# Mutating a minibinder against a YmaF family protein

The target is a YmaF family protein from Paenibacillaceae.

Target sequence: MQHSHELSYVQWFPMPGHIHPYRTRTTFNDGHRHGMSGRTSPPSGRGPRHIHYYAGTTSFDDGHVHFYRGWTGPPIPLPGENHYHEFFGQTTFNDGHVHYYRGRTGENYRPGR

Starting binder: QSVNDMMQEAYAEALLKSESIKEARRLFKKKMRKLRKKIEKSKNRKRKLRQFNILMPMFDEAFDRLEAQ

Predicted complex (target, then binder):
């Protein structure tokens, strides 16, 4: 539960351009799963309701891939003035089926710094 | 534009326009009621409703966790 005003303030005004890594696996559908990994966009919005866009291609499994895109939820605080986000959704329809996914991002960081 | 795409955009809009999680949830649910009615009138309504019904609990559970913080 967020009770510290100064810690909450810092967490909700993150470094410009921060992003999050993510890695998860899809649901088992049509006899297989796919992996999903990448990095989110920089933040959209401000403070405790900022969110990130993500998009990508799943791993190649069972002879095909799927595509995915969506938005994370708002930040969920971690110790040390860091945060992560939850995400979930459905892949594209490919090879006669879809997959569903859910995950949490890793911690915020600034790329190349 | 898939059902997932439309639900994802509504989720983002609700979060970005609202000043609290409760307000975001109310706005999102309003958008989902409208989307469901639109789906019920579409040519591929059975498939789209199935997708909607699988995804909707994921959004509801996310709001439950956010409100419990």
């Amino acid at each position: 539960m967020q009770h510290s005003h100064e810690l909450s303030y810092v967490q909700w005004f993150p470094m410009p351009g921060h992003i999050h890594p993510y890695r998860t696996r899809t649901t088992f559908n049509d006899g297989h799963r796919h992996g999903m990994s990448g990095r989110t966009s920089p933040p959209s919005g401000r403070g405790p309701r900022h969110i990130h866009y993500y998009a990508g291609t799943t791993s190649f499994d069972d002879g095909h891939v799927h595509f995915y895109r969506g938005w994370t939820g708002p930040p969920i605080p971690l110790p040390g003035e860091n945060h992560y986000h939850e995400f979930f959704g459905q892949t594209t329809f490919n090879d006669g089926h879809v997959h569903y996914y859910r995950g949490r991002t890793g911690e915020n960081y600034r790329p190349g710094r | 534009q898939s059902v997932n795409d439309m639900m994802q955009e509504a989720y983002a809009e609700a979060l970005l326009k609202s000043e609290s999680i409760k307000e975001a949830r109310r706005l999102f649910k309003k958008k989902m009621r409208k989307l469901r009615k639109k789906i019920e009138k579409s040519k591929n309504r059975k498939r789209k409703l199935r997708q909607f019904n699988i995804l909707m609990p994921m959004f509801d559970e996310a709001f439950d966790r956010l409100e419990a913080q």

Every structure and every change in binding described here is a computed prediction, not a measurement.

## 1. Binder position 51

Is tyrosine in place of Gln51 likely to improve, impair or maintain binding?

It likely improves binding. Gln51, on the binder's third helix, rests against target Gln90. The larger aromatic ring keeps that contact and also reaches target Val98, which may bury more nonpolar surface. Binder Met58 meanwhile shifts from target Tyr100 to Arg102. This variant becomes the template, the best design so far, on which further mutations are made.

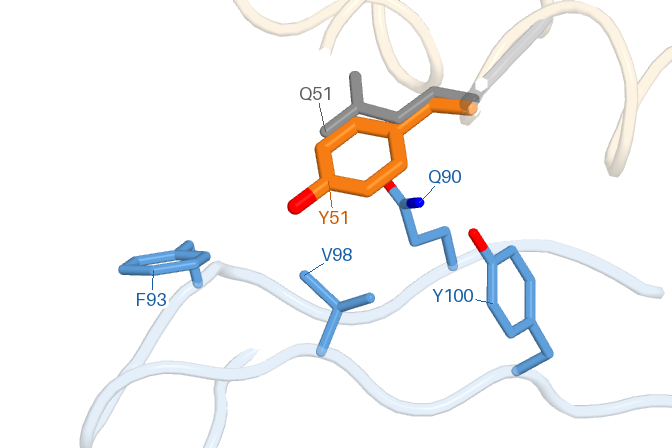
Tyrosine (orange) in place of Gln51 (gray), with target Gln90, Phe93, Val98 and Tyr100 in blue. Dashes in these pictures mark polar contacts in a single prediction; the text counts only contacts that most of the models share.

## 2. Binder positions 8, 59 and 65

Does a variant with leucine in place of Gln8, leucine in place of Phe59 and glutamine in place of Arg65 bind better or worse than the template?

Far worse, by prediction, and the template stays. The variant cannot be placed reliably on the target. Leucine cannot reproduce Gln8's hydrogen bonds to the backbone of target Trp71 and Phe88, nor glutamine Arg65's salt bridge to target Glu86. Phe59's ring, which meets target Phe88, also goes, so no single mutation can be blamed.

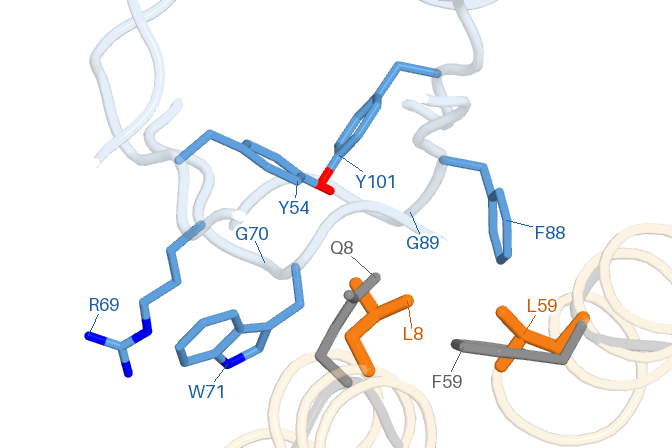
Leucines in place of Gln8 and Phe59, laid onto the template's pose near target Gly70, Trp71 and Phe88.

## 3. Binder position 47

Is the variant with lysine in place of Arg47 a stronger binder?

No, it is predicted to bind about as well. Both long, positively charged side chains lie against target Phe93, which probably makes them interchangeable here. The template keeps arginine.

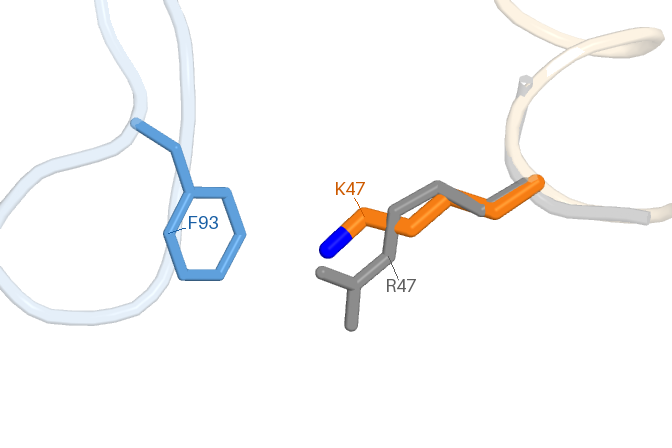
Lysine in place of Arg47, beside target Phe93.

## 4. Binder position 12

Does tryptophan in place of Ala12 cost anything in binding?

Yes, much of the predicted binding is lost, so alanine stays. Its methyl group, on the first helix, sits against target Trp71. The variant has no dependable modelled pose, and a plausible reason is that the space is too tight for a bulky double ring.

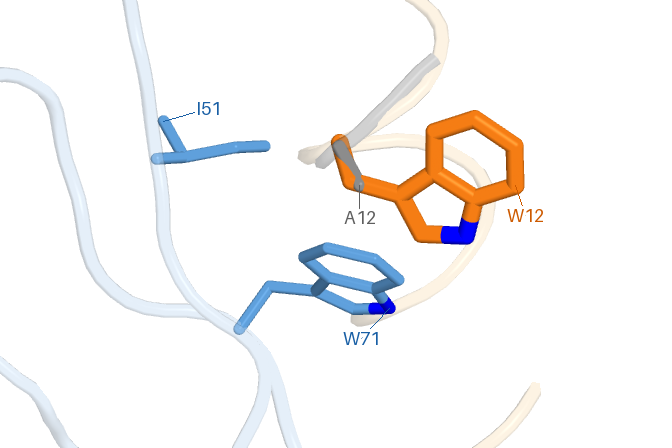
Tryptophan in place of Ala12, with target Ile51 and Trp71.

## 5. Binder positions 19, 20 and 59

What happens to binding with aspartate in place of Glu19, glycine in place of Ser20 and tyrosine in place of Phe59?

Predicted binding increases, and all three mutations enter the template. Before and after, loop residue 19 makes a backbone hydrogen bond to target Arg49, residue 20 only grazes that arginine, and the ring at 59 meets target Phe88. These unchanged contacts neither explain the gain nor show which mutation supplies it.

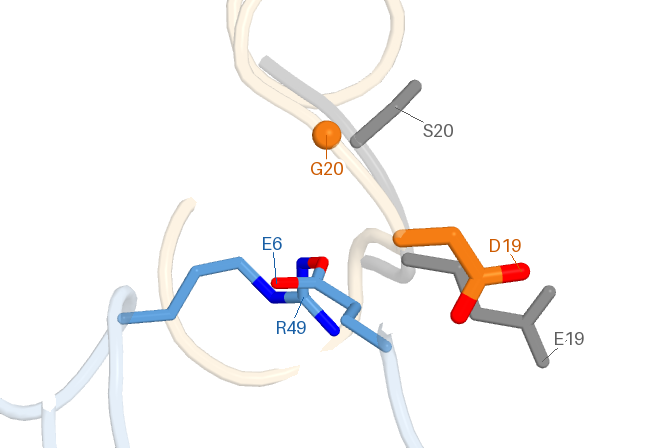
Aspartate in place of Glu19 and glycine in place of Ser20, with target Glu6 and Arg49.

## 6. Binder position 17

Would glutamate in place of Lys17 improve, impair or maintain binding?

An improvement is predicted, and glutamate joins the template. Neither residue touches the target consistently, so direct contacts offer no explanation. The charge reversal may suit the nearby positive target residues Arg46 and Arg49 through longer-range attraction.

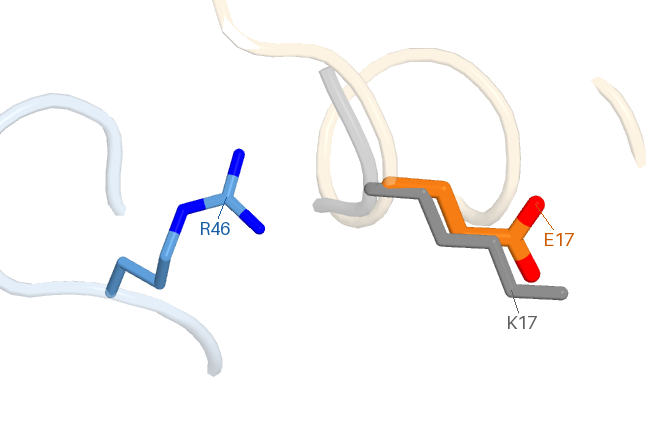
Glutamate in place of Lys17, with target Arg46.

## 7. Binder positions 8, 54 and 62

Is binding better or worse with asparagine in place of Gln8, alanine in place of Ile54 and glutamate in place of Ala62?

Much worse in the model, so the template stands. The shorter Asn8 keeps the hydrogen bond to target Trp71's backbone but loses the one to Phe88. Ala54 still touches target Tyr100. Glu62 retains alanine's contact with target Phe88 and pairs with Arg102, but brings its negative charge close to target Glu86. Binder Leu15 also loses target Ile51. The missing bond and the repulsion may both contribute.

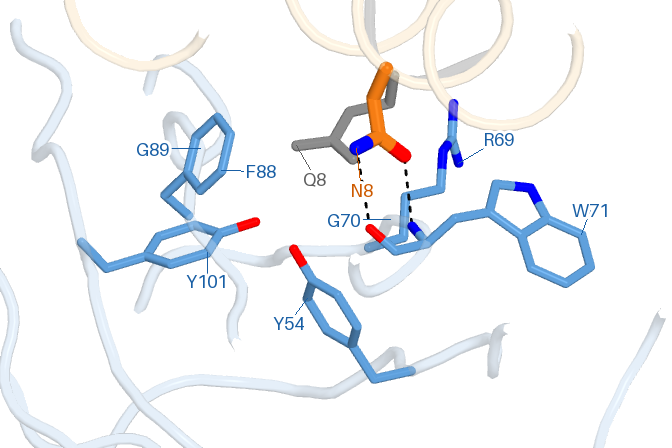
Asparagine in place of Gln8, near target Gly70, Trp71 and Phe88.

## 8. Binder position 20

Does proline in place of Gly20 make a stronger binder?

No, it is predicted to be far weaker, and glycine remains. Gly20 hardly meets target Arg49, and the variant's placement is uncertain. Proline restricts the backbone, so it may distort the loop whose residues 18 and 19 hydrogen-bond to that arginine.

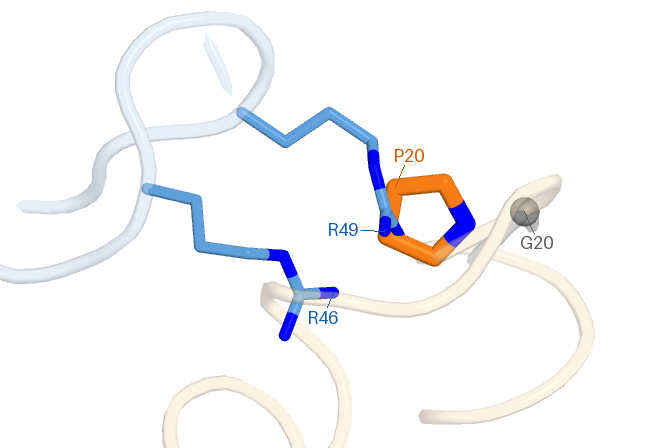
Proline in place of Gly20, laid onto the template's pose near target Arg46 and Arg49.

## 9. Binder position 55

Is there any cost to phenylalanine in place of Leu55?

Yes, a large loss of binding is predicted, and the template keeps leucine. Leu55 nestles against target Gly89, Gln90 and Tyr100. No trustworthy pose emerges with phenylalanine, whose larger, rigid ring may not fit this patch despite being hydrophobic.

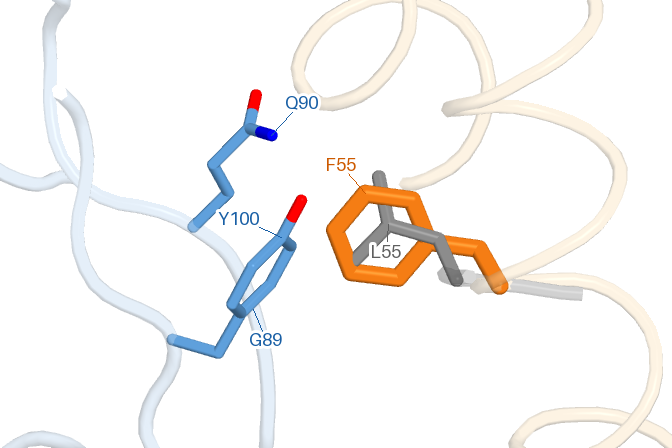
Phenylalanine in place of Leu55, with target Gly89, Gln90 and Tyr100.

## 10. Binder position 10

How does binding respond to glycine in place of Ala10?

Computed binding increases, and the mutation is carried forward. Neither residue has a lasting contact with the target, and binder Glu9 loses its hydrogen bond to target Trp71. The contacts do not explain this gain, and glycine usually destabilizes helices, so it makes a poor general rule.

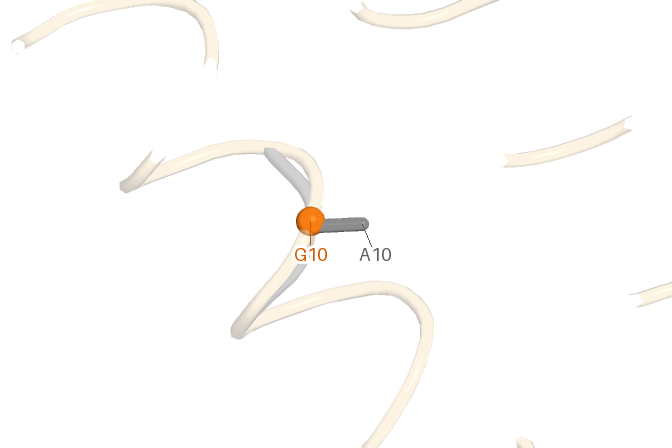
Glycine in place of Ala10, with no target residue close enough to draw.

## 11. Binder positions 16, 19 and 20

Should glycine in place of Leu16, glutamate in place of Asp19 and tryptophan in place of Gly20 improve, impair or maintain binding?

They are expected to impair it severely, and none is kept. The bound arrangement is unclear. Glycine removes the side chain that covers target Ile51, while tryptophan may strain the loop beside target Arg49. Glutamate at 19 supports the backbone bond to that arginine in earlier designs, but the effects cannot be separated.

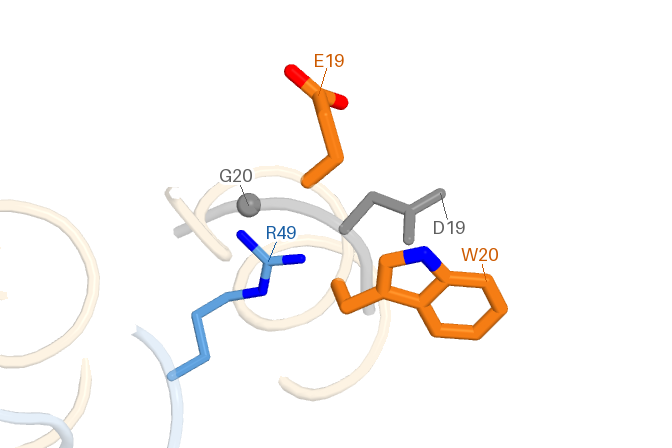
Tryptophan in place of Gly20 and glutamate in place of Asp19, laid onto the template's pose beside target Arg49.

## 12. Binder position 4

Does the variant with aspartate in place of Asn4 bind better or worse than the template?

Worse: predicted binding drops, and asparagine stays. Both residues touch target Gln90 and hydrogen-bond to its backbone. Aspartate adds contact with target Gly89, while binder Met58 loses target Arg102. The cause is not obvious, though partly burying a charge may cost more than burying a neutral amide.

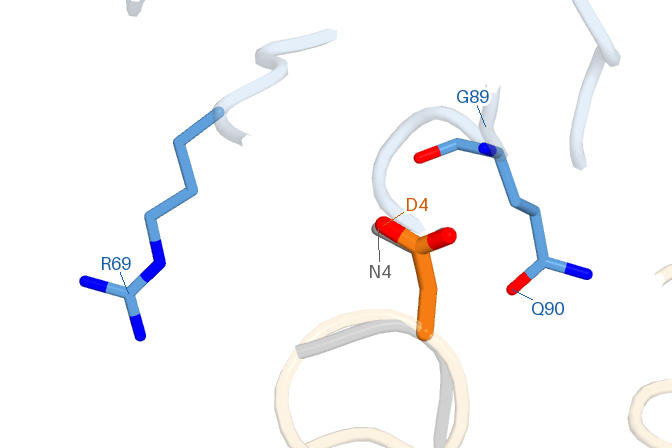
Aspartate in place of Asn4, with target Arg69, Gly89 and Gln90.

## 13. Binder position 16

Is the binder stronger with tryptophan in place of Leu16?

No, modelled binding is much weaker, so leucine is retained. Tryptophan keeps leucine's contact with target Ile51 and adds Trp71, but neighbouring binder Leu15 loses its hold on target Ile51. The extra bulk may disturb the fit more than the new contact helps.

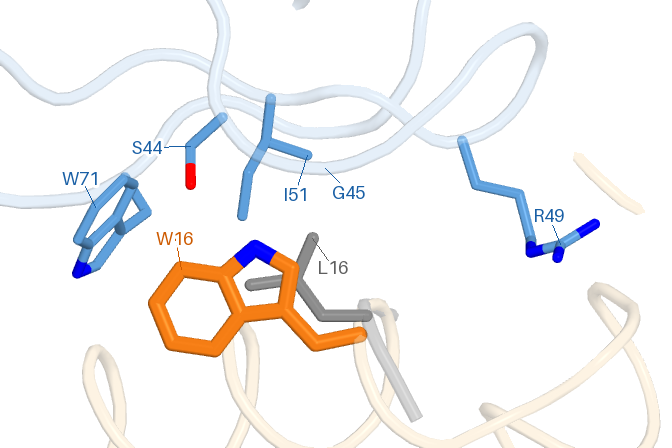
Tryptophan in place of Leu16, near target Ser44, Ile51 and Trp71.

## 14. Binder position 55

Does glycine in place of Leu55 sacrifice any binding?

Yes, a great deal by prediction, and the template is unchanged. Contacts with target Gly89, Gln90 and Tyr100 disappear, and binder Met58 parts from target Arg102. Taken with the phenylalanine result, this suggests that the site needs a hydrophobic side chain of about leucine's size.

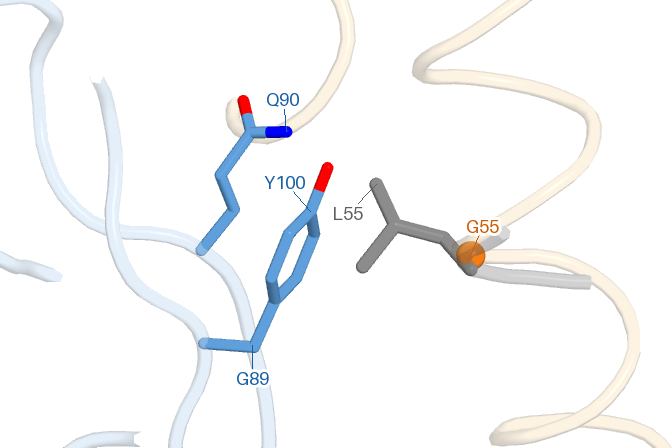
Glycine in place of Leu55, with target Gly89, Gln90 and Tyr100.

## 15. Binder positions 16, 47 and 65

What happens with tyrosine in place of Leu16, phenylalanine in place of Arg47 and asparagine in place of Arg65?

Predicted binding decreases sharply, and the variant is set aside. Tyr16 meets target Gly45 instead of Ile51, Phe47 loses target Phe93, and Asn65 gives up the salt bridge to target Glu86. Binder Leu15 also loses target Ile51, and binder Tyr51 loses target Gln90 and Val98. Gains elsewhere, including a salt bridge from binder Asp19 to target Arg46, apparently cannot offset such widespread losses.

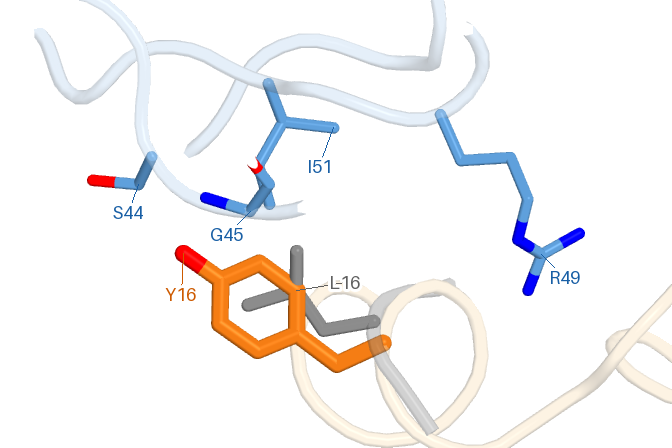
Tyrosine in place of Leu16, with target Ser44, Gly45, Arg49 and Ile51.

## 16. Binder position 8

Is tyrosine in place of Gln8 expected to improve, impair or maintain binding?

It is expected to impair binding greatly, so glutamine stays. Tyrosine lies against target Arg69, Gly70 and Trp71 and hydrogen-bonds to Arg69, but the bonds to the backbone of target Trp71 and Phe88 are gone. Glutamine's amide can both donate and accept hydrogen bonds, and it seems to have the reach to bridge these strands.

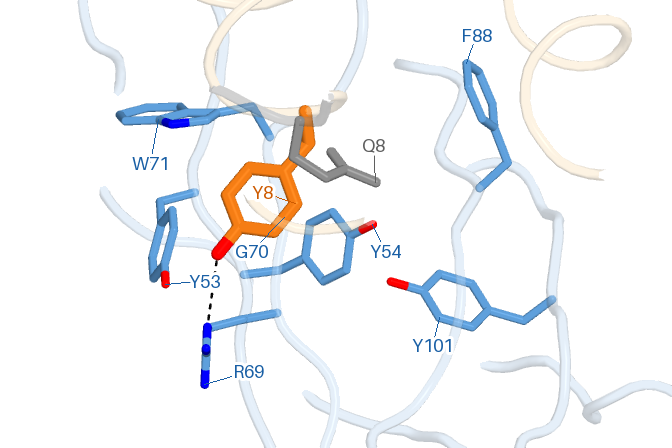
Tyrosine in place of Gln8, near target Arg69, Gly70, Trp71 and Phe88.

## Which design comes out best?

The best design carries Gly10, Glu17, Asp19, Gly20, Tyr51 and Tyr59. It is predicted to bind far better than the starting binder, with a confidently modelled interface.

Final binder: QSVNDMMQEGYAEALLESDGIKEARRLFKKKMRKLRKKIEKSKNRKRKLRYFNILMPMYDEAFDRLEAQ

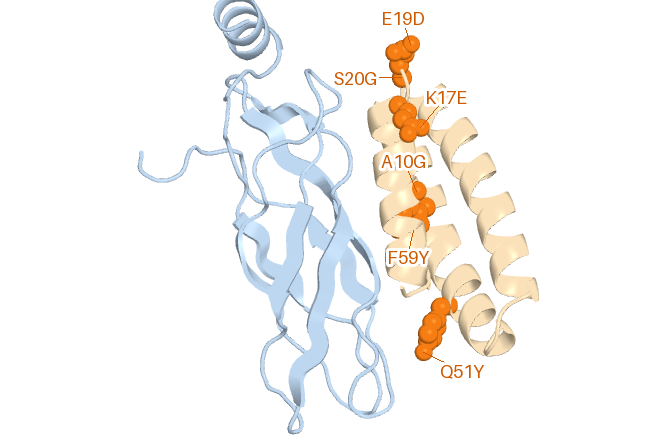
The final complex, with the target in pale blue, the binder in pale orange and the mutated side chains as orange spheres.

## What does this target want from a binder?

On the binder's first helix, the predictions favor neutral amides that bond to the target's backbone: Asn4 to Gln90, and Gln8 to Trp71 and Phe88. They also favor small Ala12 against target Trp71, and leucines at 15 and 16 over target Ile51. Glutamate suits position 17, and the following loop, with Asp19 and Gly20, holds target Arg49 through its backbone.

On the third helix, they favor Tyr51 reaching target Val98, and medium-sized Leu55 against target Gly89, Gln90 and Tyr100. Binder Tyr11, Met58, Tyr59 and Ala62 surround target Phe88. Salt bridges join binder Asp5, Glu61 and Arg65 to target Arg69, Arg102 and Glu86 respectively, though none is tested alone.

The predictions argue against bulky rings at binder positions 12, 16 and 55, glycine at 55, proline at 20, aspartate at 4, and replacements for Gln8 that give up its bonds to the target's backbone.